# Minibinder mutations against bacterial thymidylate kinase

Target, thymidylate kinase: MLITFEGIEGCGKSTQVELLYTYLTQKGRVVVKTREPGGTPFGEALRKVCLAKDMTVFPLSELLAFMAIRSQHVEEVIMPALEKGKIVLCDRFVDATYAYQGYGRGIDRGTIETLNRLVTRGIEPDLTVLLDCTAGVGLKRKAGHHPSLDRFEKEALSFHRKIRNAYTKLAKDDSKRFFVVDAHGDVEAIHLTIREKVDSLLKDYGIQ

Starting binder, 71 residues: MTEEELNALVLEKLRGIQERLESGESPPSGDDILVVFYAMFKFPDPEVQKAVRKLLNIFEEQLGDDFTILF

Modelled complex:
Amino acid sequence: MLITFEGIEGCGKSTQVELLYTYLTQKGRVVVKTREPGGTPFGEALRKVCLAKDMTVFPLSELLAFMAIRSQHVEEVIMPALEKGKIVLCDRFVDATYAYQGYGRGIDRGTIETLNRLVTRGIEPDLTVLLDCTAGVGLKRKAGHHPSLDRFEKEALSFHRKIRNAYTKLAKDDSKRFFVVDAHGDVEAIHLTIREKVDSLLKDYGIQ
Amino acid sequence: MTEEELNALVLEKLRGIQERLESGESPPSGDDILVVFYAMFKFPDPEVQKAVRKLLNIFEEQLGDDFTILF
């Protein structure tokens, strides 16, 4: 079973992954916790190359490097774990590429779809938990030194709202796979909501 | 304002964030992350992108596993 976690920065994805991992492990489940981009020695090394401060990486090269990371991650970690009947919890997966490279950079969705099908070997998440929250509350408090900087901060906020809306649209288009959670509340309350959904899904798959 | 002038102001903003984080005054905030990611996606100017990459490395160093890089 593959469970992925998606959402904009600051919605608590890593916290919720850890809480669910601890809960399932305490129930005697065999669980793999992983993340993208990275998740393998090759993937972590390639991610660092993409972030190197003295290197220019154009958007298409960056996308292809992340597809290489995902290809290795699927082959080395995800697919073997799924074949052994393990539960895989993955912090970001294919939907992050649609949201950020698709909507964020304007890369053609058909191109992203083709690359994802190739590198995932047709593996799809059984459940995608979308942590939905509002971006950028602090940016609004800085009034008025330069109108162009105020505009830049407003545009930064608008950009992240567009990414959030892109995730919401992905969830509406695949409502059976996505579980949308309001991520503004108490961390434990959010965890209990996710836990209940996952326990229900495991029961439906005949996993106790 | 010209595109070049806007890039210079954005670069000044990014460098201000970098100095604050390198001094140890505070950890990266959610607002710092939003600003840097917007600049990464929408400002192709090479100097802006260099500043962005420095900040992404600082975020990774200071936040560790709590920071998932968006791509």

Binder helix 1 lay against target Phe152 and Glu153, and helix 2 against target Glu9, Tyr100, Arg105 and Phe159. Helix 3 met target Leu51, while the binder's tail reached target Phe66 and Arg92.

Every structure and binding outcome here was computed, not measured. Each step was built on and compared with the reference, the best design up to that point.

## Step 1: Met40→Trp and Phe71→Met

These mutations were predicted to be favorable for binding and were kept. In helix 2, Met40 had only grazed target Arg105; Trp40 hydrogen-bonded to it through its backbone and packed against target Leu51, plausibly burying more nonpolar surface. At the tail's end, Met71 kept target Phe66 but traded Leu51 and Glu62 for Tyr100.

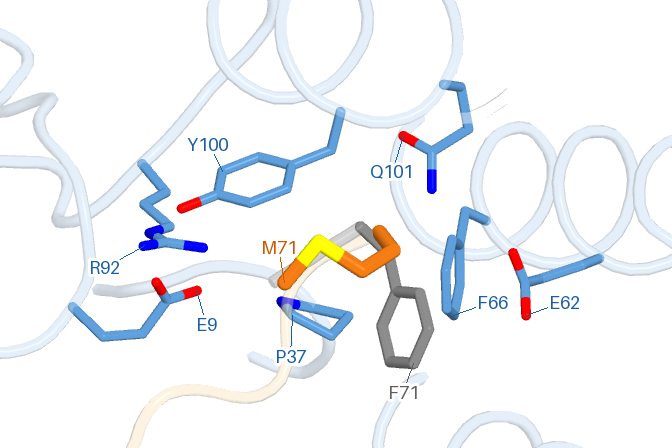
Phe71→Met, with the old side chain gray, the new one orange, and target residues including Glu62, Phe66 and Tyr100 blue. Dashes in these pictures mark polar contacts in a single prediction; some don't hold up in repeat predictions, and the text doesn't count them.

## Step 2: Lys13→Met and Phe41→Asp

The substitutions sharply reduced predicted affinity and were dropped. Lys13 had formed a salt bridge with target Glu153, and Phe41 had rested against target Tyr100, Gly104, Arg105 and Phe159. The variant could not be placed reliably, so its contacts were unknown, but burying a carboxylate among those rings would probably be costly.

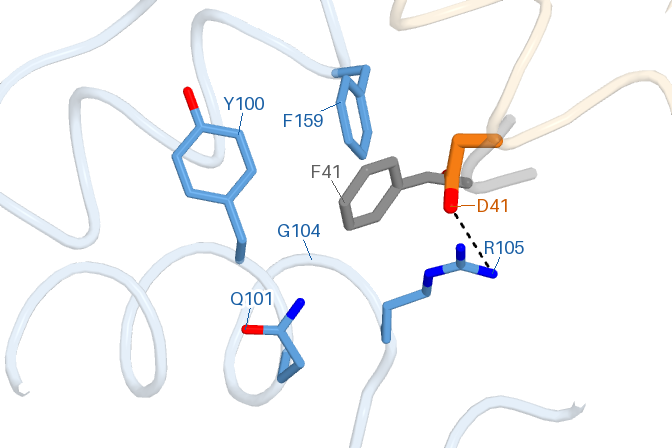
Phe41→Asp with target Tyr100, Arg105 and Phe159.

## Step 3: Val10→Met and Gly30→Gln

In the model, this pair appeared to make the design better at binding, and it became the reference. Met10, like valine, touched target Phe152. Where glycine had no stable contact, Gln30 hydrogen-bonded to the backbone of target Glu9 and touched Gly10, perhaps anchoring the start of helix 2. Binder Trp40 also gained a hydrogen bond to target Glu62.

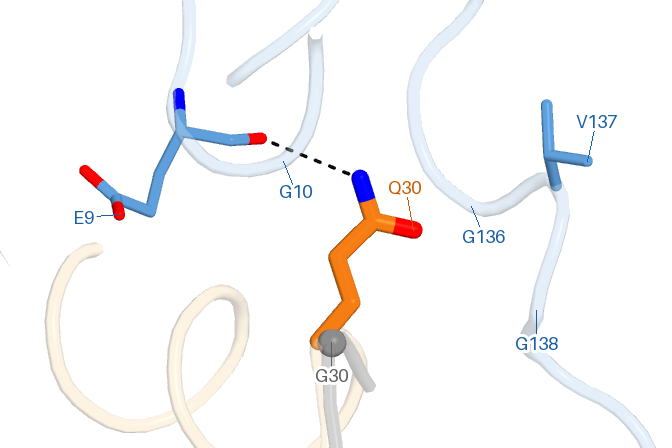
Gly30→Gln with target Glu9, Gly10 and Gly138.

## Step 4: Lys13→Phe and Met71→Gln

This variant performed worse than the reference in the predictions and was set aside. Phe13 lay against target Leu149 and Phe152 but gave up the salt bridge to Glu153. Met71 had contacted target Glu36, Pro37, Phe66 and Thr97, whereas the more polar glutamine found no lasting partner. Either loss could have been responsible.

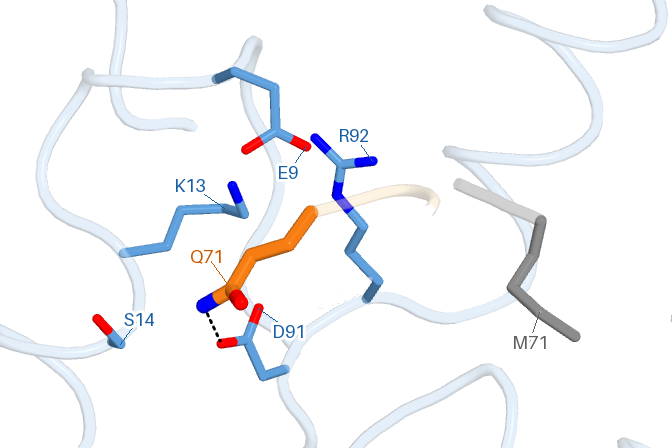
Met71→Gln, with the old binder laid onto the new pose, and target Glu9, Asp91 and Arg92.

## Step 5: Tyr38→Phe and Leu56→Tyr

The bottom line was much poorer predicted binding, so the reference stood. Phe38 still touched target Glu155, Ala156 and Phe159, but lacked the hydroxyl that had bonded to Glu155. In helix 3, Tyr56 pressed against target Leu51, which leucine had only brushed, and its bulk may have been hard to accommodate.

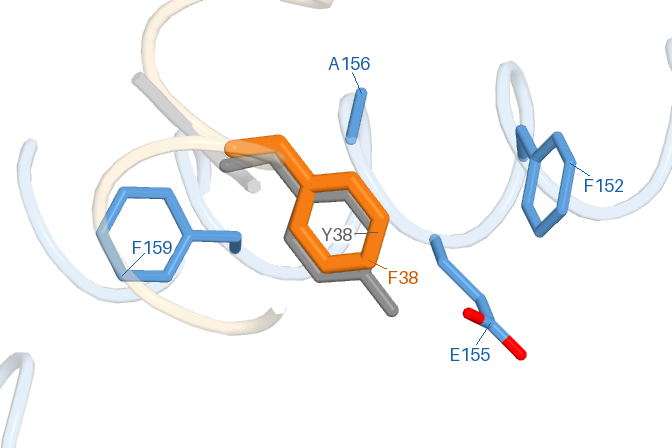
Tyr38→Phe with target Glu155, Ala156 and Phe159.

## Step 6: Asp31→Glu and Met71→Phe

Predicted affinity probably stayed level with the reference, which was retained. Glu31 formed a salt bridge with target Lys142, but approached the like charge of target Glu153 and lost aspartate's hydrogen bond to the target Leu139 backbone. Phe71 kept target Pro37 and Phe66, while its backbone bond moved from target Thr97 to Arg70. Gains and losses may have cancelled.

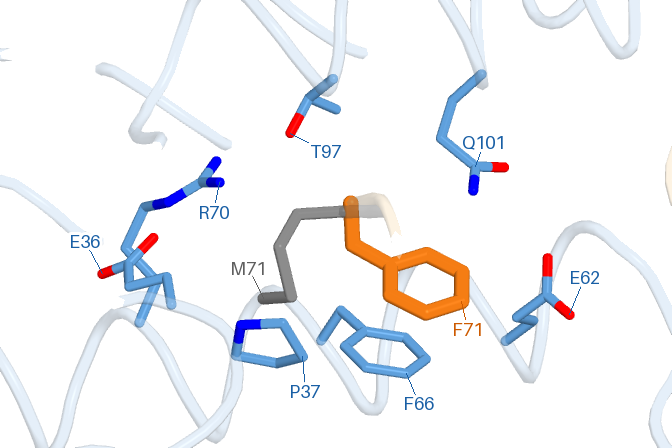
Met71→Phe with target Pro37, Phe66 and Arg70.

## Step 7: Leu6→Arg and Asp31→Ile

Together these were strongly favorable for predicted binding and were carried forward. Leu6 had touched target Phe152; Arg6 instead formed a salt bridge with target Glu155. Ile31 gave up aspartate's hydrogen bond but packed against target Leu139, Glu153 and Leu157. Adding a positive charge and removing a negative one likely suited this acidic stretch.

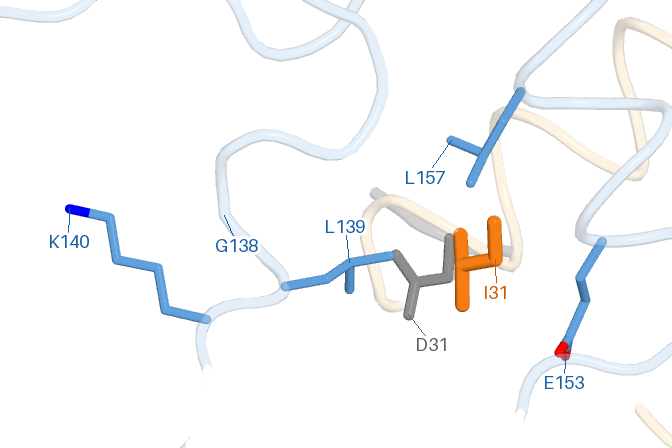
Asp31→Ile with target Leu139, Glu153 and Leu157.

## Step 8: Phe37→Ile and Phe41→Met

These helix 2 substitutions enhanced computed affinity and entered the reference. Phe37 had contacted target Glu9, and Ile37 added target Tyr100 and His160. Met41 kept phenylalanine's target partners, Tyr100, Arg105 and Phe159. Replacing rigid rings with smaller nonpolar side chains may have let the helix seat more closely.

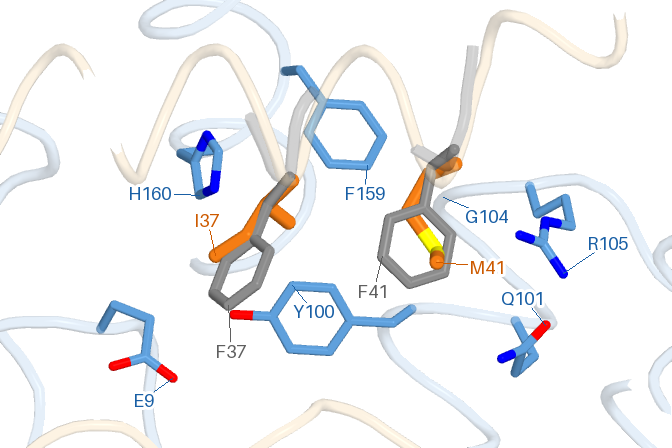
Phe37→Ile and Phe41→Met with target Glu9, Tyr100, Phe159 and His160.

## Step 9: Gln30→Leu and Tyr38→Met

In the model, the pair left binding no better or worse and was not kept. Leu30 lost glutamine's hydrogen bond, by then to the target Gly138 backbone, and touched target Glu9, Gly10 and Leu139. Met38 preserved tyrosine's packing without its bond to target Glu155. That bond therefore seemed dispensable, casting suspicion on Tyr56 in step 5.

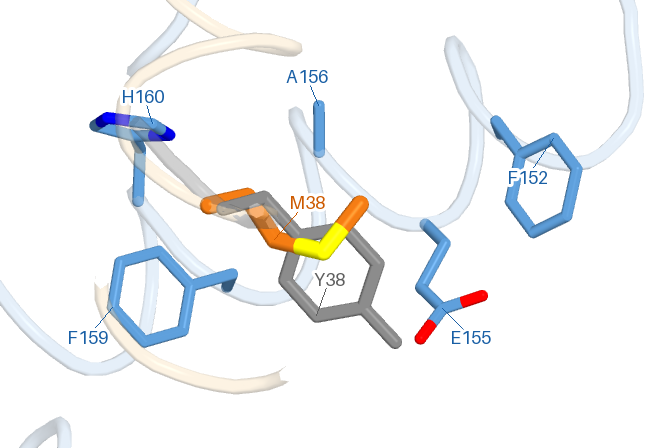
Tyr38→Met with target Glu155, Ala156 and Phe159.

## Step 10: Val35→Met and Met41→Tyr

The variant was predicted to perform worse than the reference and was dropped. Met35 added target Phe152 to valine's contacts, and Tyr41 added target Gly104 and a hydrogen bond to Gln101. However, binder Ile37 and Trp40 lost packing against target Tyr100 and Glu62, respectively, suggesting that the larger residues displaced their neighbors.

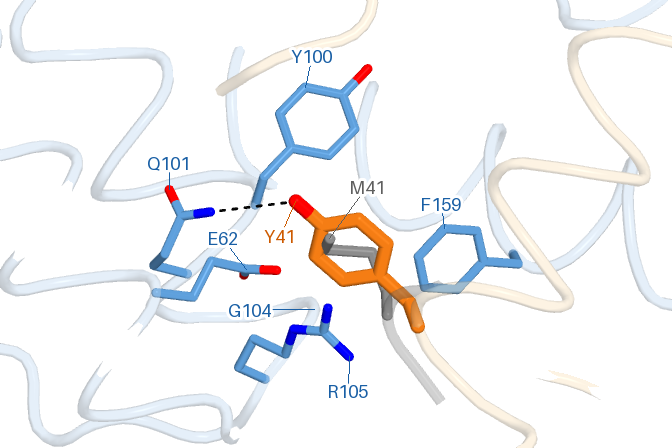
Met41→Tyr with target Tyr100, Gln101 and Arg105.

## Step 11: Ile37→Ala and Leu70→Val

On balance, predicted binding was unaffected, and the reference remained. Ala37 lost target Glu9 and Tyr100 and scarcely reached His160. In the tail, Val70 kept target Tyr100 but not Arg92. Binder Gln30 regained its bond to the target Glu9 backbone, which may have offset the lost packing.

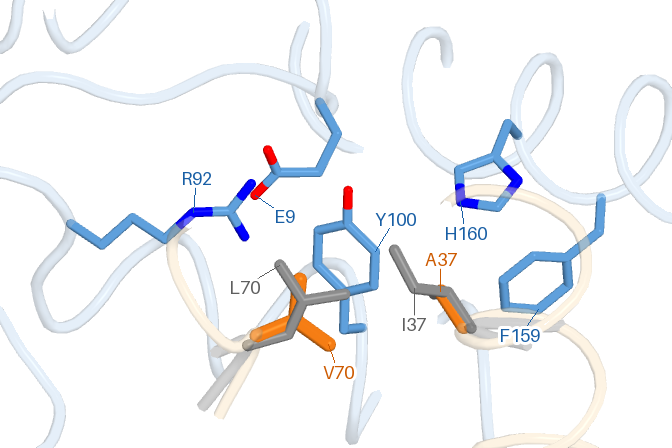
Ile37→Ala and Leu70→Val with target Arg92, Tyr100 and His160.

## Step 12: Met41→Gln and Leu56→Ser

Modelled affinity probably sank below that of the reference, so neither mutation was kept. Gln41 hydrogen-bonded to the target Arg105 backbone but placed a polar amide beside target Tyr100 and Phe159. Ser56 largely lost leucine's contact with target Leu51. Both changes plausibly weakened hydrophobic packing.

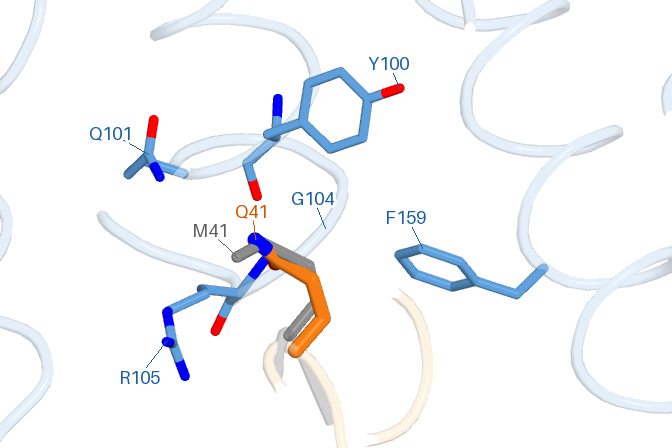
Met41→Gln with target Tyr100, Arg105 and Phe159.

## Step 13: Met41→Asp and Phe67→Asn

This pair was highly unfavorable for predicted binding and was discarded. Asp41 bonded to the target Arg105 backbone but lost target Tyr100. Phe67 had only skimmed target Glu9, and Asn67 made no consistent contact. As in step 2, a partly buried charge at 41 was a likely cause, though neither step isolated it.

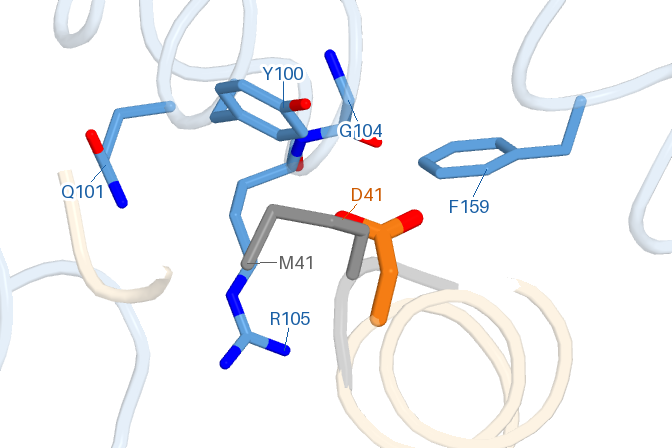
Met41→Asp with target Tyr100, Arg105 and Phe159.

## Step 14: Thr68→Trp and Leu70→Ile

These tail substitutions were neutral for computed affinity and were not adopted. Thr68 had touched target Arg92; Trp68 spread across target Arg35, Glu36, Pro37 and Arg47, bonding to the Pro37 backbone. Ile70 lost target Tyr100, and binder Arg53 lost its salt bridge to target Glu62, possibly cancelling the gain.

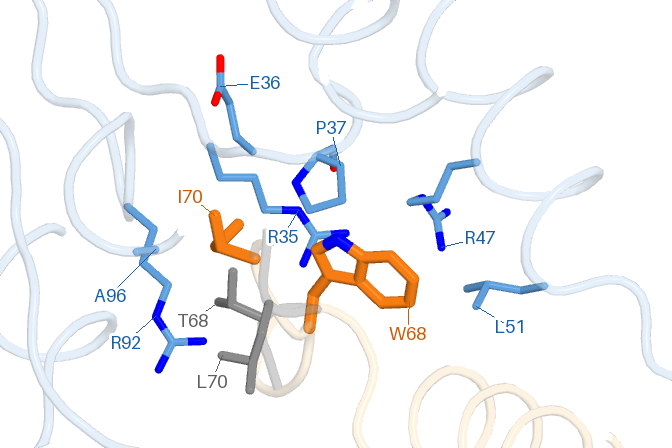
Thr68→Trp and Leu70→Ile with target Pro37, Arg47 and Arg92.

## Step 15: Val35→Ile and Trp40→Tyr

In the model, these mutations appeared to leave the design worse at binding, and the reference was unchanged. Ile35 matched valine's contacts with target Glu153 and Ala156. Tyr40 preserved the hydrogen bonds to target Glu62 and Arg105 but no longer reached Phe66, suggesting that tryptophan's larger ring mattered.

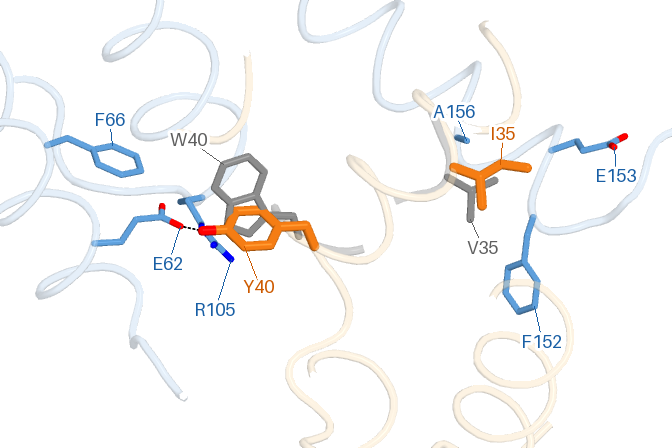
Val35→Ile and Trp40→Tyr with target Glu62, Phe66, Glu153 and Ala156.

## Step 16: Ser29→Thr and Lys42→Ile

The variant was predicted to perform on par with the reference and did not replace it. Loop position 29 had no regular target partner before or after. Ile42 stayed against target Phe159 but lost lysine's hydrogen bond to the target Gly104 backbone, apparently at little cost.

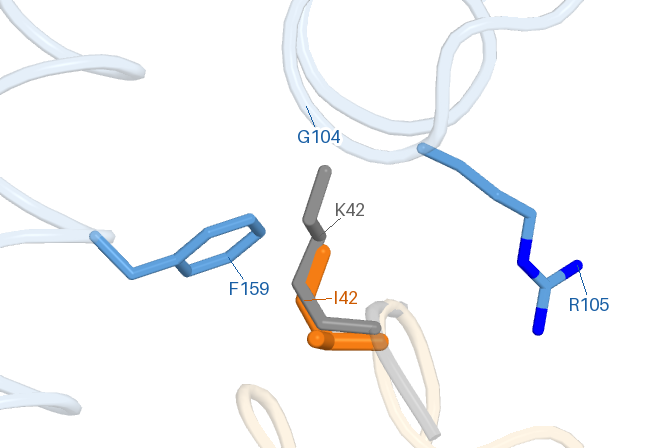
Lys42→Ile with target Gly104, Arg105 and Phe159.

## Final design and target preferences

The best design, from step 8, was predicted to bind far better than the start: MTEEERNALMLEKLRGIQERLESGESPPSQIDILVVIYAWMKFPDPEVQKAVRKLLNIFEEQLGDDFTILM

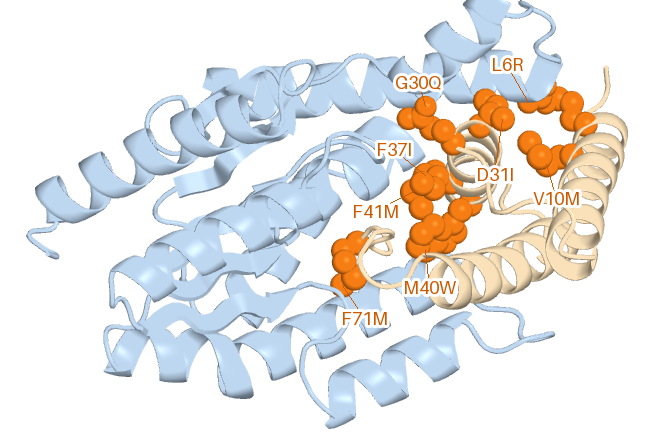
The final complex, with the target pale blue, the binder pale orange, and side chains that differ from the start as orange spheres.

Because mutations came in pairs, preferences at single positions were inferred. The predictions favored an interface centered on helix 2, with Trp40 spanning target Glu62 and Phe66 and nonpolar Met41 against target Tyr100 and Phe159. Along the target's acidic Glu153 and Glu155, they favored positive Arg6 and Lys13 with uncharged Ile31, while Met10 covered target Phe152. They also favored glutamine or leucine at 30, leucine at 56 beside target Leu51, and methionine or phenylalanine at 71 against target Phe66.

Binder positions 29, 37, 42, 68 and 70 tolerated change. The predictions disfavored variants carrying aspartate at 41 or Phe38 with Tyr56 most strongly, followed by those with glutamine or tyrosine at 41, a smaller ring at 40, or polar replacements at 56 and 71.